Q: The target is a DUF1330 domain-containing protein from Alphaproteobacteria: MNTIDLDIANRVECILETWGTTGNGMPSEKTWQIIAGTSQDQRLTLVNFFKFRDRAAYPASYTEGDTDISGEEAFQRYAKISMPSLEQVGGRFLMVAPFCKTFIGADQDWDLVAIGSYPSQTALLALFELEEYRKAYVHRVAACAEQTVSLCLG

The starting design is an 82-residue minibinder: MRRELQAIDFDPENSSQTDDETERQLREVADQFVDEADEEGLSLQELQAAVVEYLAERGMSETLAGFSLLLQVRAKYKARRA

Predicted starting complex, target first:
């Protein structure tokens, strides 16, 4: 590991410590290690599939607002912060659209697909280093009955 | 859609346009969409198709404002049916 890789590894460690174990919305440590191993000029794209709860599921510790809302409403709280945050770190949404139907393969049941592009691993790390993004993530967790996020190179 | 929808003052060369006036217009248009859905009894699927068409007609399909409108319409639709 060279000096550049060590600096990225330290940032990943800090992200993992800061985010803690706040639910299923966080990438595994193995996934973070893959990201840390990409070159700093490798574009990364995340393909997000979301299935929303009928009613949001906030943790009991969340007291900063009304929790008797739909999953879609909770997701909007997240999106209001996360969409500008992604742009702030140099990312770009390529698509946000309703899920319609699995085109090939076993049928899947999703509500929304969002595709975000990041110019590099450092942009993606920078997103997770934004305190406002981390604080807003509780809304995404509360909103989603299920989610899958695929990491793509390019 | 039977209701005449307000235009959004959007610069198609600025896909990230999200200033305060744009956000105000997005909220107004989202309300108009959900009002139409209430009046016409539209399903969420029908409403989403109308939003997608509205965005396509205005060159907003791949813009931050367009994505925001879709998410706002979905959220407001659900809120009124709670």
């Amino acid at each position: 590991m060279n000096t550049i890789d060590l600096d990225i590894a330290n940032r990943v460690e800090c992200i993992l410590e800061t985010w803690g174990t706040t639910g299923n919305g966080m990438p595994s440590e193995k996934t973070w290690q893959i990201i840390a191993g990409t070159s700093q000029d490798q574009r990364l794209t995340l393909v997000n599939f979301f299935k929303f709860r009928d009613r949001a599921a906030y943790p009991a510790s969340y007291t900063e607002g009304d929790t008797d809302i739909s999953g879609e409403e909770a997701f909007q709280r997240y999106a209001k912060i996360s969409m500008p945050s992604l742009e702030q770190v140099g990312g770009r949404f390529l698509m946000v659209a309703p899920f319609c139907k699995t085109f090939i393969g076993a049928d899947q049941d999703w509500d929304l697909v969002a595709i975000g592009s990041y110019p590099s691993q450092t942009a993606l790390l920078a997103l997770f280093e934004l305190e406002e993004y981390r604080k807003a993530y509780v809304h995404r967790v509360a909103a989603c009955a299920e989610q899958t996020v695929s990491l793509c190179l390019g | 859609m039977r209701r005449e929808l307000q235009a959004i003052d959007f610069d198609p060369e600025n896909s990230s346009q999200t200033d305060d006036e744009t956000e105000r217009q997005l909220r107004e248009v989202a309300d108009q969409f959900v009002d139409e859905a209430d009046e016409e009894g539209l399903s969420l699927q029908e409403l989403q198709a109308a939003v997608v068409e509205y965005l396509a007609e205005r060159g907003m399909s791949e813009t931050l404002a367009g994505f925001s409108l879709l998410l706002q319409v979905r959220a407001k639709y659900k809120a009124r049916r709670a």

Where do they meet?

A: Mainly along the binder's third helix. It lies against a helical stretch of the target running from Glu72 to Glu87, and against strands carrying the nonpolar Phe93, Met95, Val96, Pro98 and Leu112. All structures and binding effects described here are computed, not measured.

Q: Each trial edits the best binder so far, the template. What do Leu71→Lys and Ala79→Leu do?

A: They are predicted to be strongly deleterious. Binder Leu71 sits against target Phe75, Val96 and Leu112, and binder Ala79 against target Glu73. The variant has no reliable pose, plausibly because lysine brings a charge into a hydrophobic patch.

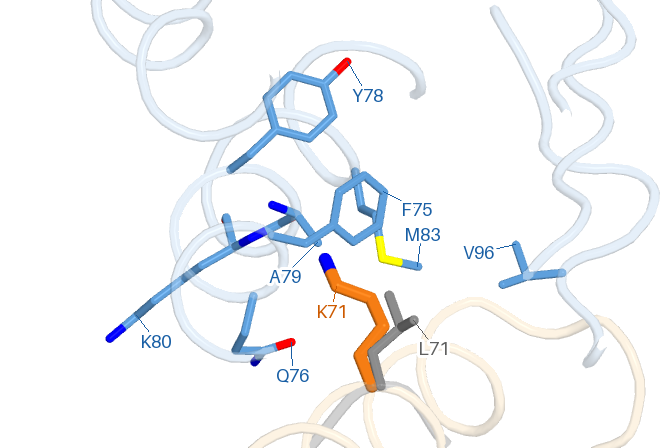
Leu71→Lys overlaid on the template's pose near target Phe75 and Val96, with the old side chain gray, the new one orange and target residues blue. Dashes in these pictures mark polar contacts in a single prediction; the text counts only contacts that most of the models share.

Q: And Phe67→His with Leu70→Thr?

A: The calculation strongly disfavors them. Binder Phe67 contacts target Met83, Phe93, Met95 and Val96, while binder Leu70 covers target Ala97 and Pro98. More polar replacements probably suit this greasy surface poorly, and no dependable complex emerges.

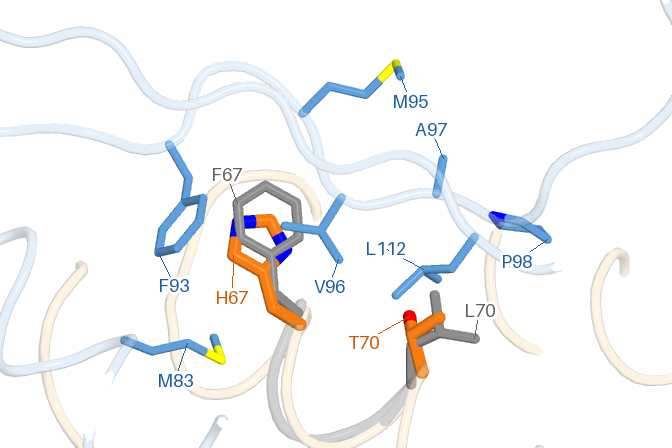
Phe67→His and Leu70→Thr with target Met83, Phe93, Val96 and Pro98.

Q: What about Arg74→His and Ala75→Val?

A: This pair is strongly disfavored too. Binder Arg74 forms a salt bridge with target Glu72, and binder Ala75 rests on target Glu73 and Gln76. The variant cannot be placed reliably; histidine, shorter and mostly uncharged, is unlikely to keep the bridge.

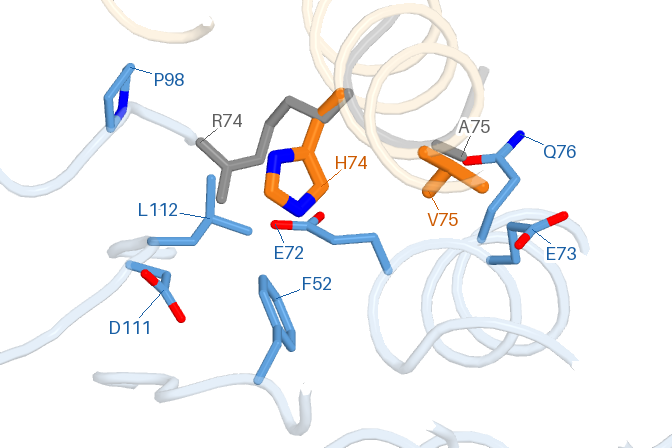
Arg74→His and Ala75→Val overlaid on the template's pose near target Glu72, Glu73 and Gln76.

Q: How do Phe67→Lys and Lys78→Ile fare?

A: They are predicted to be highly deleterious, leaving no convincing pose. The first edit puts a charge where the ring meets target Met83 and Val96, and the second removes a positive charge beside target Glu72. Either could be responsible.

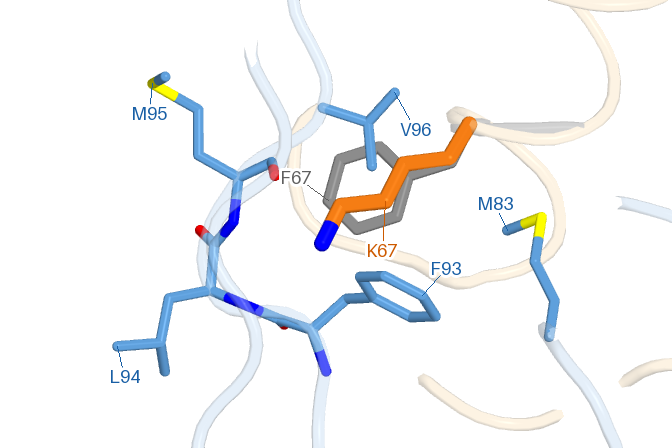
Phe67→Lys overlaid on the template's pose near target Met83, Phe93 and Val96.

Q: What happens with Gln48→Phe and Leu71→Val?

A: They are disfavored. Binder position 48 touches target Pro98 either way, but the pose shifts, and position 71 trades target Phe75, Val96 and Leu112 for Phe52, Glu72 and Gln76. Binder Phe67 also loses target Phe93 and Met95. Valine may be too short to fill leucine's place.

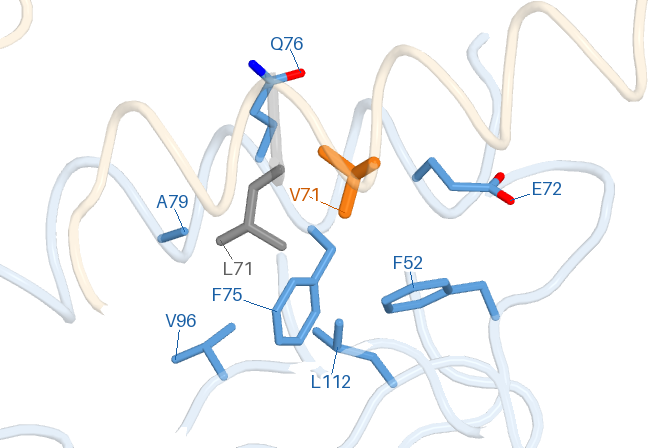
Leu71→Val with target Phe52, Glu72, Phe75 and Gln76.

Q: And Leu64→Tyr with Gln72→Asn?

A: The calculation strongly favors them, and both enter the template. Binder Leu64 touches target Met83 and Glu87, whereas tyrosine lies along target Ala79, Lys80 and Met83. The pose shifts, bringing binder Ser16, Val52 and Glu62 onto target Pro84, Pro98 and Phe93, respectively, while binder Phe67 leaves target Phe93 and Met95. Binder position 72 only grazes target Gln76 before and after, so the broad ring is the likelier cause, though neither edit is tested alone.

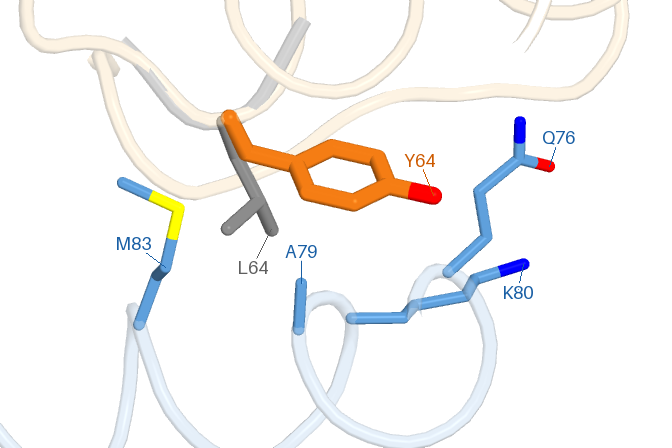
Leu64→Tyr near target Ala79, Lys80 and Met83, with the old binder overlaid on the new pose.

Q: What do Leu70→Ala and Arg74→Glu do?

A: Their predicted effect is strongly deleterious. In this template, binder Leu70 contacts target Pro98 and Leu112, and binder Arg74 forms salt bridges with target Glu72 and Asp111. The variant has no trustworthy pose; glutamate would be expected to repel those acids, and alanine offers less packing surface.

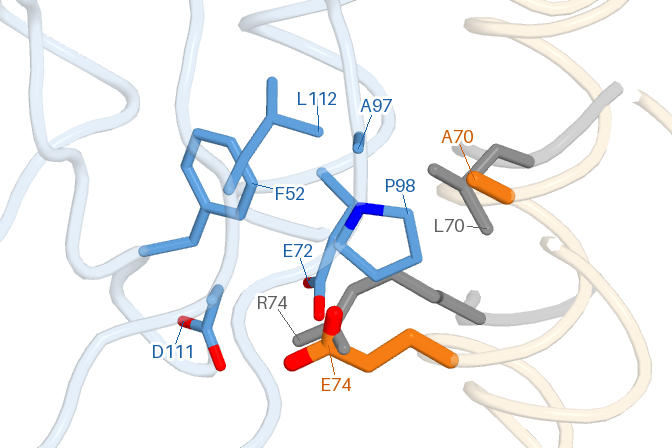
Arg74→Glu and Leu70→Ala with target Glu72, Pro98, Asp111 and Leu112.

Q: How about Ser16→Gln and Ala75→His?

A: They are predicted to be beneficial and are carried forward. In a binder loop, Gln16 gives up serine's hydrogen bond to target Glu87 but reaches target Met83 as well as Pro84 and Glu87. Where alanine hardly makes contact, binder His75 hydrogen-bonds to target Ser70 and leans on Glu73. Binder Tyr64 also gains a hydrogen bond to target Gln76. Longer reach may help at either edited position.

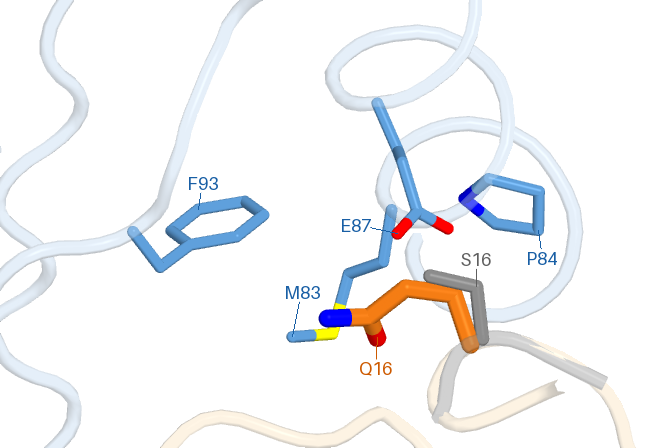
Ser16→Gln with target Met83, Pro84 and Glu87.

Q: And Glu62→Leu with Phe67→Tyr?

A: That combination is disfavored by the calculation. Binder position 62 stays on target Phe93 and Met95, and position 67 stays on target Phe75, Ala79, Met83, Val96 and Leu112. The contacts do not explain the result, although burying tyrosine's hydroxyl could be costly.

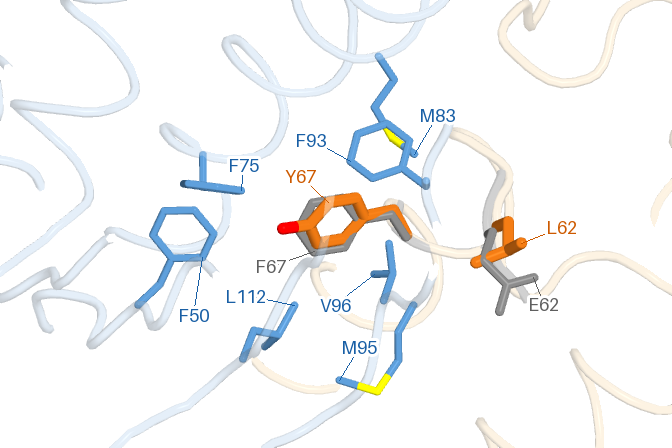
Phe67→Tyr and Glu62→Leu with target Phe75, Met83, Phe93 and Met95.

Q: What comes of Gln48→Ile and Val52→Met?

A: They are strongly disfavored. Both positions, on the binder's second helix, keep touching target Pro98, but binder Leu70 loses its contact with that proline. The new side chains may crowd it out, and a new salt bridge from binder Lys78 to target Asp54 apparently does not compensate.

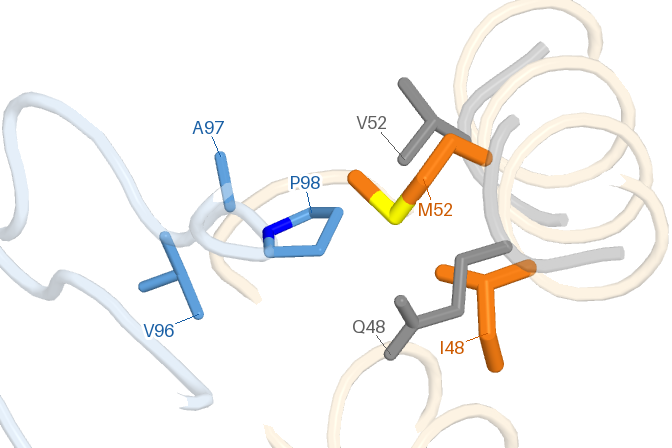
Val52→Met and Gln48→Ile with target Val96, Ala97 and Pro98.

Q: And Tyr64→Arg with Ser68→Pro?

A: The pair is predicted to be deleterious. Arginine abandons tyrosine's place along target Gln76, Ala79, Lys80 and Met83 for a salt bridge with target Glu87, and binder Gln16 loses its contacts. Proline removes serine's hydrogen bond to target Gln76 and may distort the binder's helix.

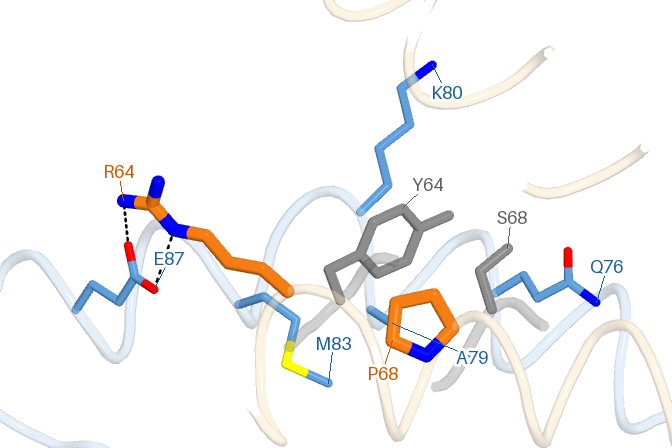
Tyr64→Arg and Ser68→Pro with target Gln76, Lys80, Met83 and Glu87.

Q: What about Glu23→Phe and Arg74→Val?

A: The calculation strongly disfavors them and settles on no clear pose. Binder Glu23 pairs with target Lys80, and binder Arg74 with target Glu72 and Asp111. Nonpolar replacements cannot make those salt bridges, which probably explains the loss.

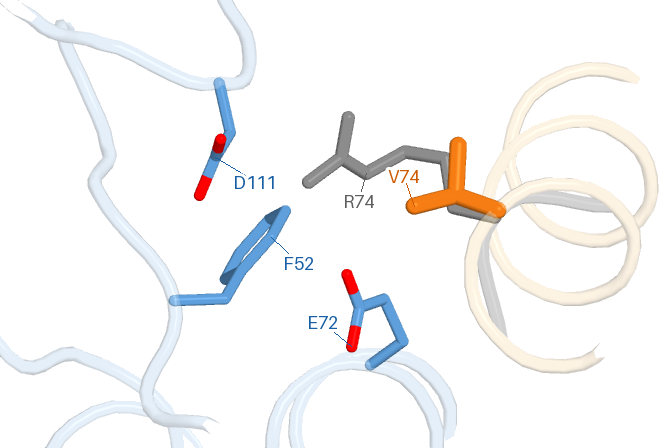
Arg74→Val overlaid on the template's pose near target Phe52, Glu72 and Asp111.

Q: How do Leu71→Tyr and Arg74→Lys fare?

A: They are predicted to be highly deleterious, again without a reliable pose. Tyrosine may be too bulky for leucine's place among target Phe52, Glu72, Phe75 and Gln76. Lysine keeps the charge but may not span target Glu72 and Asp111 as arginine's broad guanidinium group does.

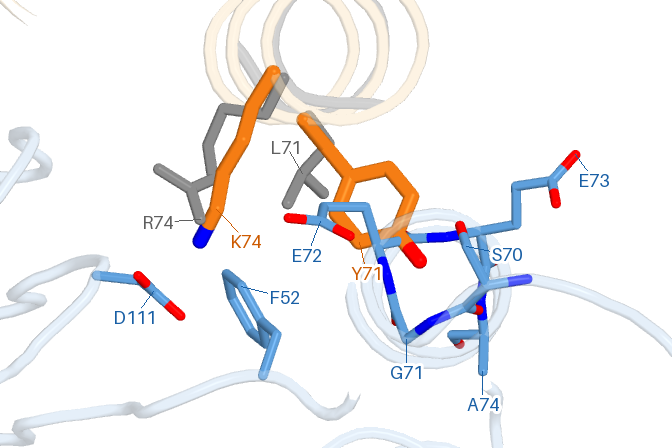
Leu71→Tyr and Arg74→Lys overlaid on the template's pose near target Phe52, Glu72 and Asp111.

Q: And Leu71→Arg with His75→Tyr?

A: These are strongly disfavored. The binder adopts a different pose, with Arg71 pairing with target Glu13 and Glu29, perhaps because leucine's largely nonpolar site cannot accommodate a charge. Binder Tyr75 makes no consistent contact, so histidine's hydrogen bond to target Ser70 is gone.

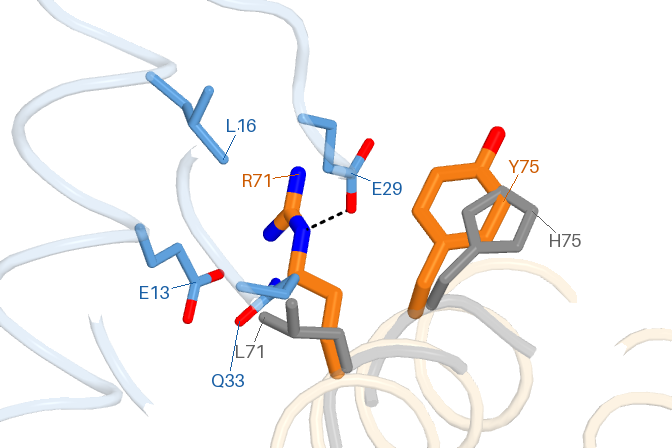
Leu71→Arg and His75→Tyr with target Glu13 and Glu29, the old binder overlaid on the new pose.

Q: What do Ser15→Pro and Phe67→Val do?

A: They are predicted to be beneficial, and both join the template. Valine keeps target Met83 and Val96 but gives up the ring's contacts with target Phe75, Ala79 and Leu112. Binder position 15 only brushes target Glu87 either way, while binder Thr18 gains contact with target Lys80. The contacts alone do not explain the gain; proline may steady the loop, or valine may fit more comfortably.

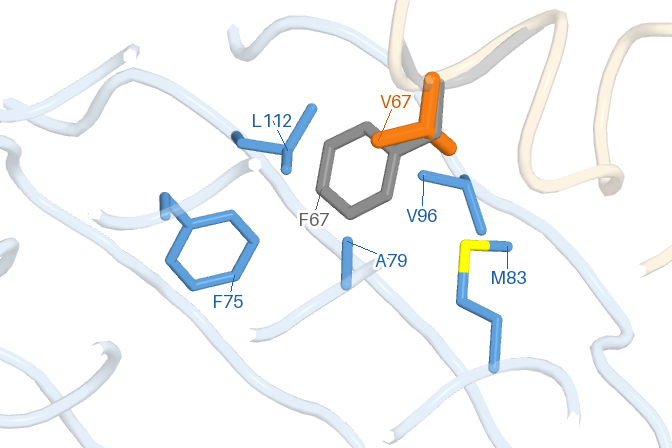
Phe67→Val with target Phe75, Ala79, Met83, Val96 and Leu112.

Q: What about Tyr64→Arg and Lys78→Arg?

A: The calculation strongly disfavors them. Binder Arg64 retains tyrosine's partners but puts a positive charge near target Lys80, and binder Arg78 loses lysine's salt bridge to target Glu72. The pose shifts and binder Gln16 again disengages, as in the other Arg64 variant, which suggests that arginine here unsettles that loop.

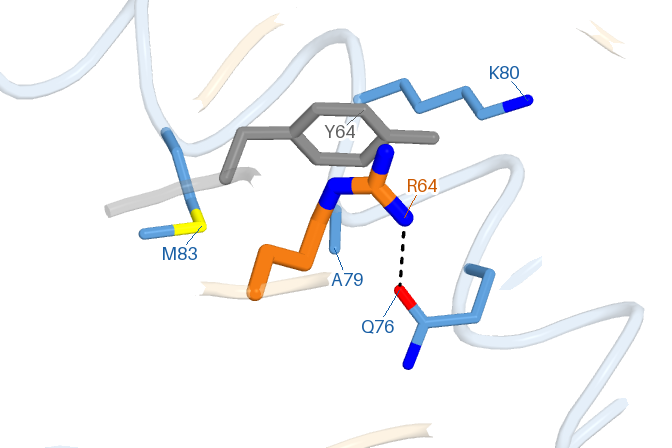
Tyr64→Arg with target Gln76, Ala79, Lys80 and Met83.

Q: And Glu62→Met with Leu71→Tyr?

A: A large deleterious effect is predicted. Methionine adds target Leu94 and Val96 to glutamate's contacts, and tyrosine trades target Glu72 for Leu112. However, binder Thr18 leaves target Lys80, and binder Asn72 loses the hydrogen bond it makes to target Gln76 in the template. The larger ring may nudge its neighbors out of place.

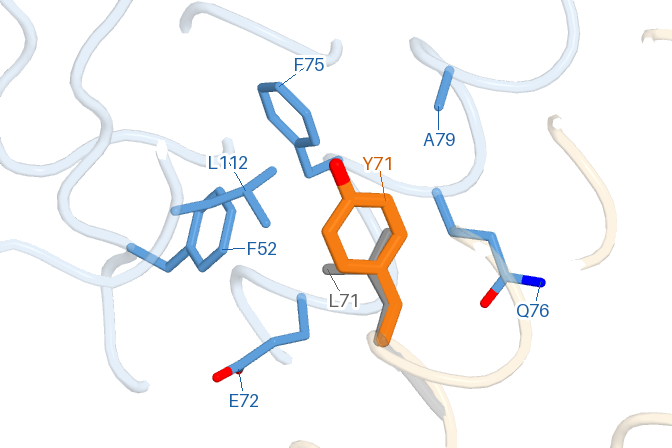
Leu71→Tyr with target Phe52, Phe75, Gln76 and Leu112.

Q: Which design ranks best overall?

A: The one carrying Ser15→Pro, Ser16→Gln, Leu64→Tyr, Phe67→Val, Gln72→Asn and Ala75→His. It is strongly favored over the start, and its interface is predicted with confidence. Its sequence is: MRRELQAIDFDPENPQQTDDETERQLREVADQFVDEADEEGLSLQELQAAVVEYLAERGMSETYAGVSLLLNVRHKYKARRA

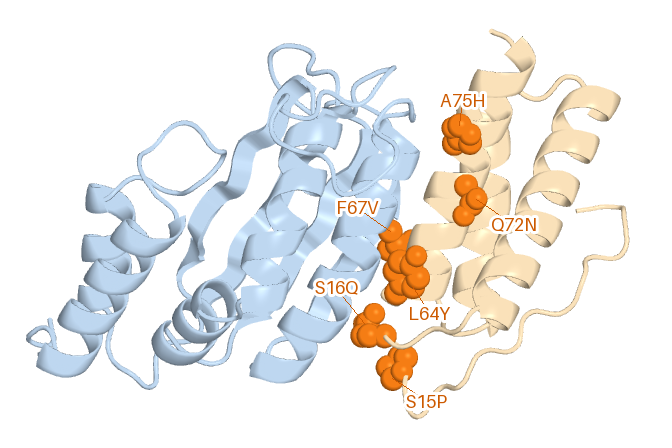
The final complex, with the target pale blue, the binder pale orange and side chains that differ from the start as orange spheres.

Q: What does this target want from a binder?

A: The edits come in pairs, so preferences at single positions are inferences. The predictions favor a nonpolar core on the binder's third helix: Val67 on target Met83 and Val96, Leu70 on target Pro98, and Leu71 against target Phe52 and Phe75. Beside it they favor an aromatic Tyr64 lying along the target helix and hydrogen-bonding to target Gln76, as binder Ser68 and Asn72 also do.

Around that core, they favor binder Arg74 bridging target Glu72 and Asp111, binder Lys78 pairing with target Glu72, and polar side chains with reach: His75 toward target Ser70, and Gln16 toward target Met83, Pro84 and Glu87.

They disfavor variants that put charged or polar groups at binder positions 67, 70 or 71, shrink Leu70, resize Leu71, or replace Arg74, even with lysine. Variants with arginine at binder position 64, proline at 68, or bulkier hydrophobic residues at 48 and 52 are also predicted to fare worse.